A tyrosine on a helix stands out in this site on a DUF1653 domain-containing protein from Bacillaceae, a surface it shares with hydrophobic strand residues and an N-terminal loop rich in charges.

The target is: MEGRIIVKRGEFYKHFKGNTYQVMGLALDSESKEVMVIYKSFKDEITWVRPYSEFTDVHPEHNVKRFKKVEVTE

The starting binder, a nanobody, is: EVQLVESGGGLVRAGGSLRLSCAASLRSSNLVIIEMGWFRQDPGKEREFVAAITSKRGKTSYPDSVKGRFTISKDNARNAVYLQMNNLKPEDTAVYYCAVGVLNLGVHDSLEYWGQGTQVTVSS

Every gain, loss and tie described here, like every structure, is a computational estimate rather than a measurement. Numbering runs sequentially along each chain, not by an antibody scheme. Each variant mutates the current lead, the best binder so far.

At the outset, the binder's CDR3 lies along the target's loop at I6 to R9 and its strand at L26 to L28, while CDR2 reaches the target's acidic E34, E54 and D57.

Should we expect S61R to boost binding? No, expect essentially no change. This CDR2 serine has no steady partner, and arginine only grazes the target's I5 and T56. We keep the starting design.

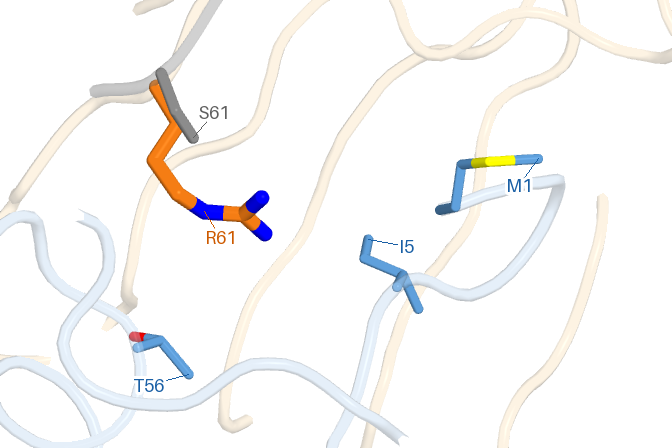
S61R near target M1, I5 and T56, with the old side chain gray, the new one orange and target residues blue. Throughout, dashed lines are the polar contacts of just the one model drawn; the text follows the consensus of the predictions, so the two can differ.

Should G101L be considered a gain-of-binding variant? Yes, it is predicted to gain, and becomes the current lead. Glycine scarcely reaches target I5 and I6, whereas leucine rests against I6 and the helix tyrosine, Y52. It probably fills hydrophobic space that glycine leaves empty.

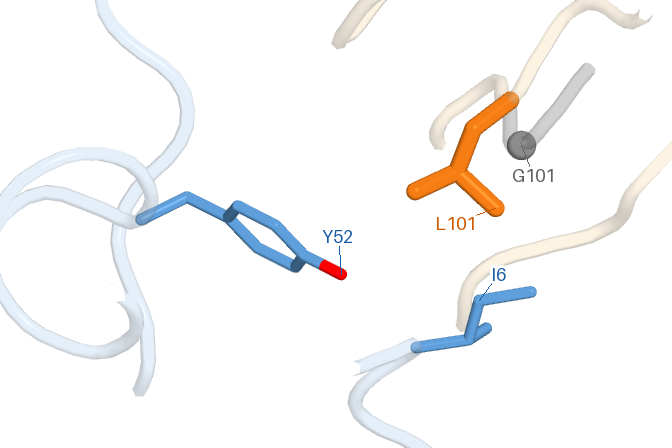
G101L beside target I6 and Y52.

Is K59I/N104D deleterious to binding? No, it is predicted to be advantageous, and both mutations are carried forward. The lysine, by now only brushing target D57, gives way to an isoleucine brushing target S53. Binder position 104 has no steady contact either way. The contacts do not explain the gain, and neither mutation can claim it alone.

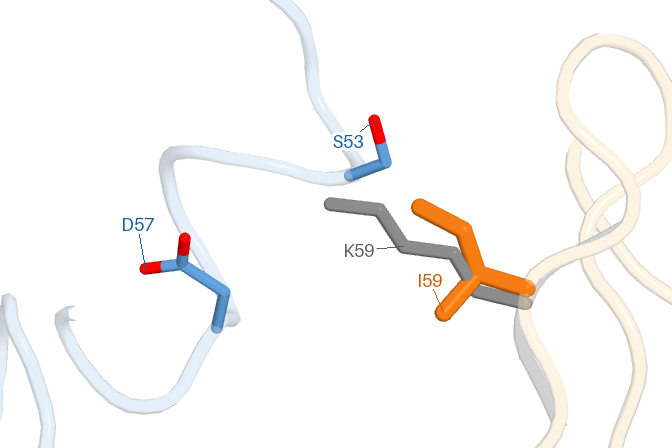
K59I near target S53 and D57.

Does L103F/S110P sacrifice binding strength? Yes, predicted strength falls. Phenylalanine keeps leucine's contacts with target L26, A27 and V35 but loses L28. Proline trades serine's hydrogen bonds to target V7 and K8 for packing. The backbone bonds from binder V107 and H108 to target R9 and L26 also go, though we cannot yet divide the blame.

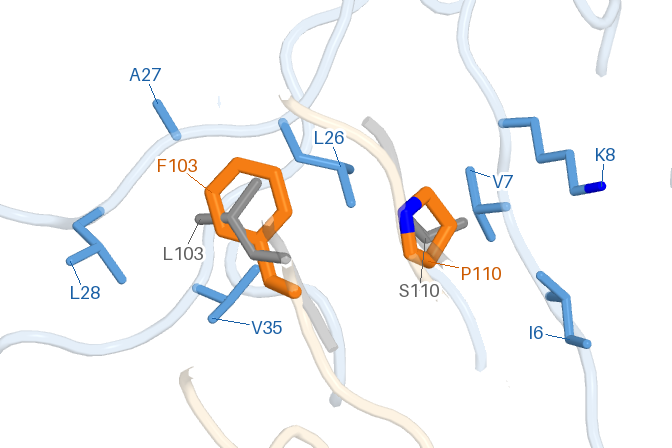
L103F/S110P with target I6 to K8, L26 to L28 and V35.

Is S61R/S110P likely to boost binding? No, expect a decline. Arginine gains a hydrogen bond to the target's G3 backbone, but proline again gives up serine's bonds, and binder L103 slips off target A27 and L28.

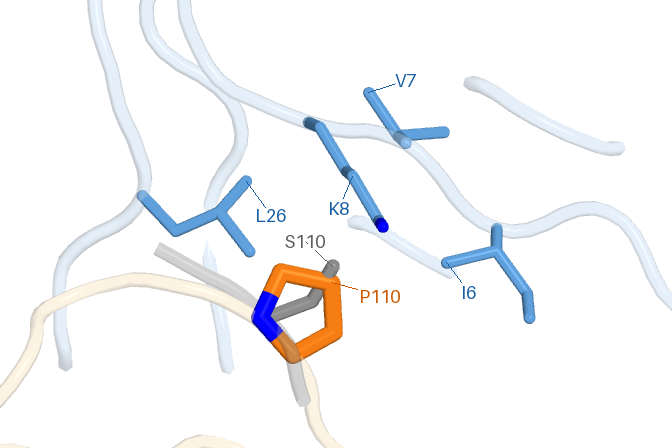
S110P beside target I6, V7, K8 and L26.

Does S61R/D109E count as a gain-of-binding variant? No, it loses heavily in the prediction. Arginine again reaches target G3. Aspartate had a salt bridge to target K8 and a hydrogen bond to the R9 backbone; glutamate has only a salt bridge to R9. Since the charge at 109 is unchanged, its extra length may be what spoils the fit.

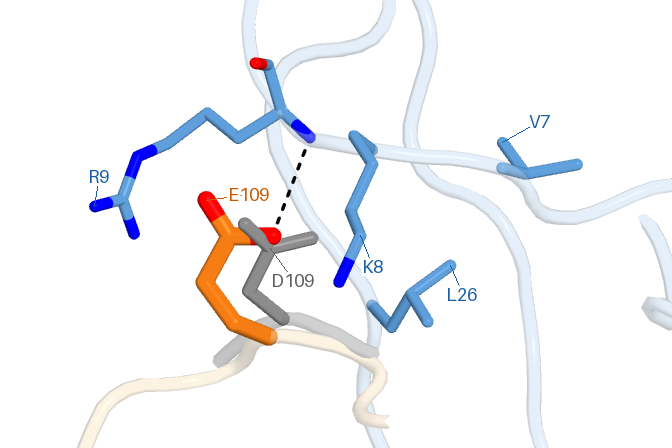
D109E among target V7, K8, R9 and L26.

Is A99H/S110P harmful to binding? Yes, it is predicted to be. Neither alanine nor histidine at 99 holds a steady contact, while proline repeats its exchange of hydrogen bonds for packing, and binder L103 again loses target A27 and L28.

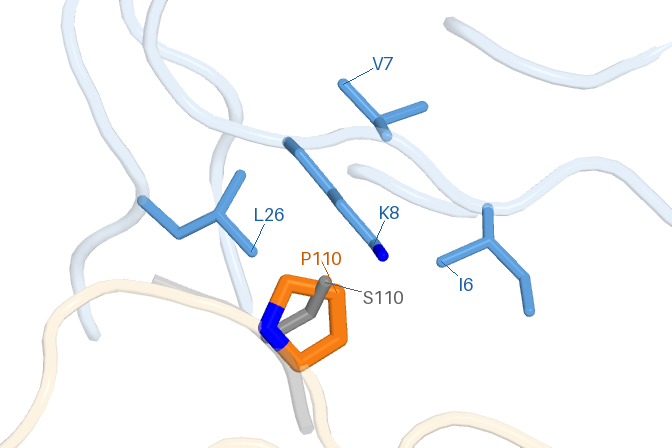
S110P with target I6 to K8 and L26.

Does R57I/S61T give up binding strength? Yes, modelled strength drops. Binder R57 forms salt bridges with target E34 and E54, whereas isoleucine merely skims target S53. Threonine loses serine's faint touch on target R4. The missing charge pairs seem the likelier cause, although neither mutation is isolated.

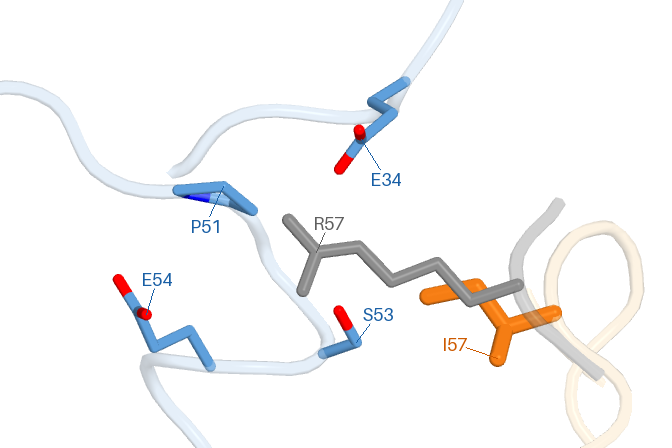
R57I near target E34, P51, S53 and E54.

Should we expect L103F alone to strengthen binding? No, expect it to weaken. The ring touches the same target residues as leucine, L26, A27, L28 and V35, yet binder V107 and H108 lose their backbone bonds. Accommodating the bulk probably displaces the neighbouring stretch of CDR3.

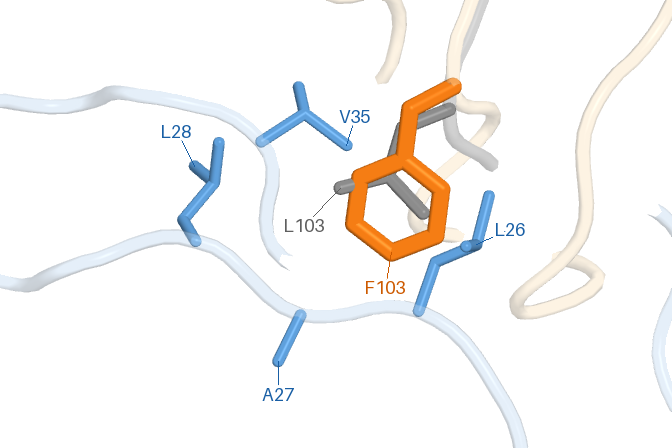
L103F against target L26, A27, L28 and V35.

Is S61R a gain-of-binding mutation in the current lead? No, its predicted effect is neutral. Serine's glancing contact with target R4 is replaced by a hydrogen bond to the G3 backbone, and binder F49 settles against target E2 and G3. Added contacts need not add up to a better design.

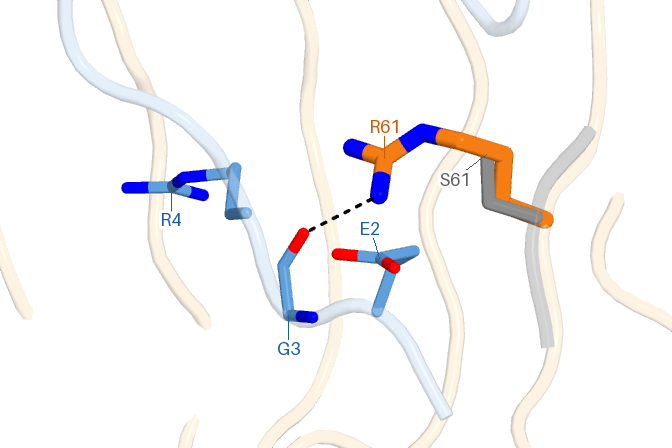
S61R beside target E2, G3 and R4.

Is G106E/L111P deleterious to binding? Yes, severely so in the prediction. The glycine has no steady contact and the leucine only grazes target K8, but the variant cannot be placed reliably on the target, so we have no new contacts to read. Removing glycine and adding proline both restrict a backbone, which may deny CDR3 the shape it needs.

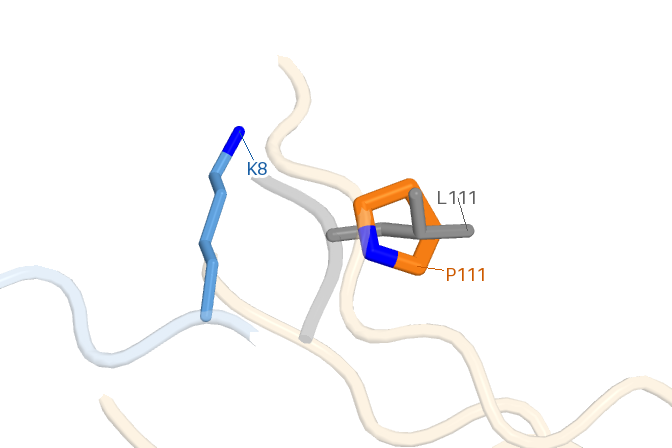
L111P with target K8.

Does S110P by itself sacrifice binding strength? Yes, the computed loss is large. Proline lies against target I6, V7, K8 and L26, but has neither a hydroxyl nor a backbone NH to donate a hydrogen bond. Serine's bonds to V7 and K8 vanish, and binder L103 loses target A27 and L28. Packing appears a poor substitute here; why the earlier pairs containing this proline suffer less is unclear.

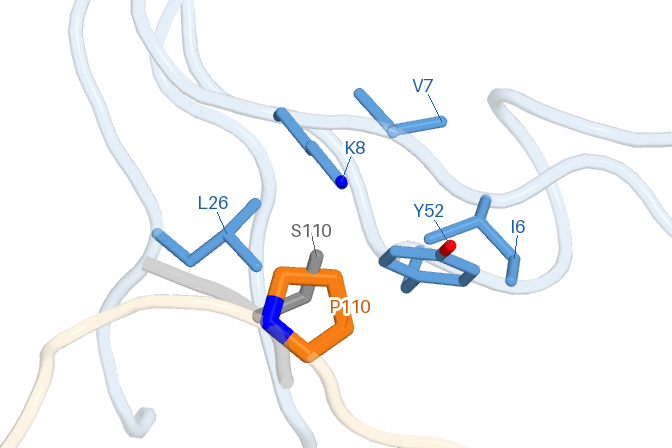
S110P among target I6, V7, K8, L26 and Y52.

Can we expect a boost from L103Y/S110N? No, expect a steep decline. Tyrosine bonds to the target's L26 backbone but gives up leucine's packing with A27 and L28. Asparagine keeps serine's bonds and adds others to target K8 and Y52, while binder V107 loses its bond to target R9. Perhaps the new polar bonds cannot repay a poorer hydrophobic fit, but either mutation could be responsible.

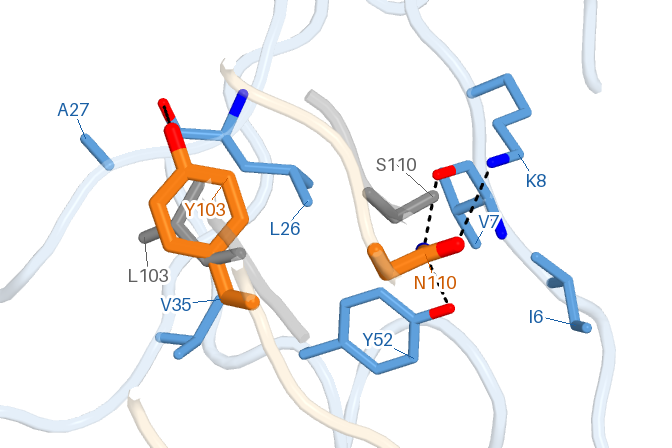
L103Y/S110N with target I6 to K8, L26, A27, V35 and Y52.

Should L103I/H108Y be considered a gain-of-binding variant? No, predicted binding falls sharply. In the current lead, L103 covers the target's hydrophobic strand residues and H108 pairs backbone to backbone with target L26. The variant yields no trustworthy bound arrangement, so contacts cannot tell us whether isoleucine's branching or tyrosine's size is at fault.

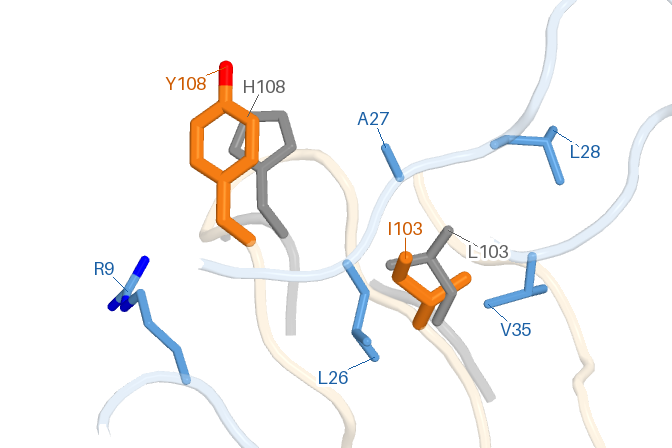
L103I/H108Y with target R9, L26 to L28 and V35.

Is D109R/S110T detrimental to binding? Yes, it is predicted to be strongly so. Aspartate's salt bridge with target K8 is replaced by a positive charge close to that same lysine. Threonine still bonds to target V7 and touches Y52, but loses serine's bond to K8. Repulsion is a plausible cause, though the pair leaves it unproven.

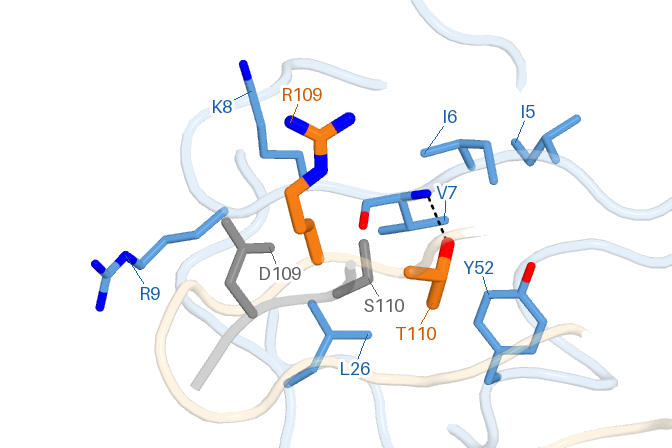
D109R/S110T with target I5 to R9, L26 and Y52.

Does S61R/A99H sacrifice binding strength? No, predicted strength improves, and this becomes the current lead. Where serine only brushed target R4, arginine bonds to the G3 backbone and lies against I5. Histidine just reaches target I6, where alanine had no steady contact. Since S61R alone is neutral, the gain seems to need histidine, either by itself or in partnership with the arginine.

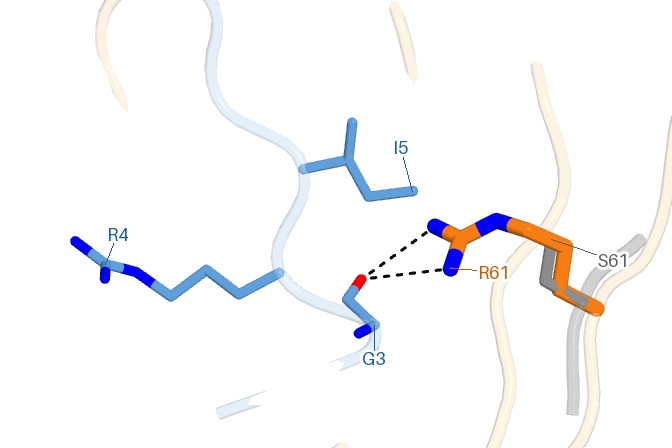
S61R beside target G3, R4 and I5.

That last variant is the best overall, carrying K59I/S61R/A99H/G101L/N104D. It is predicted to be far better than the start, with moderate confidence in the modelled interface.

Its sequence is: EVQLVESGGGLVRAGGSLRLSCAASLRSSNLVIIEMGWFRQDPGKEREFVAAITSKRGITRYPDSVKGRFTISKDNARNAVYLQMNNLKPEDTAVYYCHVLVLDLGVHDSLEYWGQGTQVTVSS

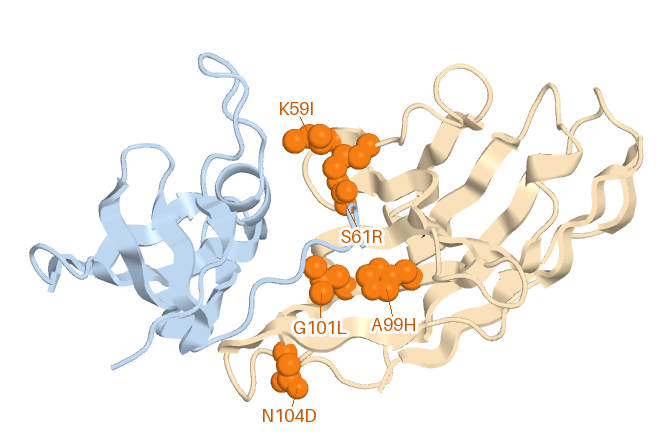
The final complex, with the target pale blue, the binder pale orange and side chains that differ from the start as orange spheres.

So what does this target want from a binder? The predictions favor a CDR3 with leucine at 101 against target I6 and Y52, and leucine at 103 against target L26, A27, L28 and V35. They favor keeping the hydrogen bonds that run from binder positions 107 to 110, with aspartate at 109 paired to target K8 and serine at 110 bonded to target V7 and K8. In CDR2, they favor arginine at 57 facing target E34 and E54, and arginine at 61 by target G3 and I5 when histidine accompanies it at 99. The binder's I59 and D104 are supported only as a pair.

The clearest things to avoid in the binder are proline at 110 and phenylalanine at 103. On the weaker evidence of paired mutations, the predictions also disfavor tyrosine or isoleucine at 103, a longer or positive side chain at 109, losing the charge at 57, and stiffening CDR3 at 106 and 111. Broadly, they favor filling spare hydrophobic space while leaving CDR3's hydrogen bonds undisturbed.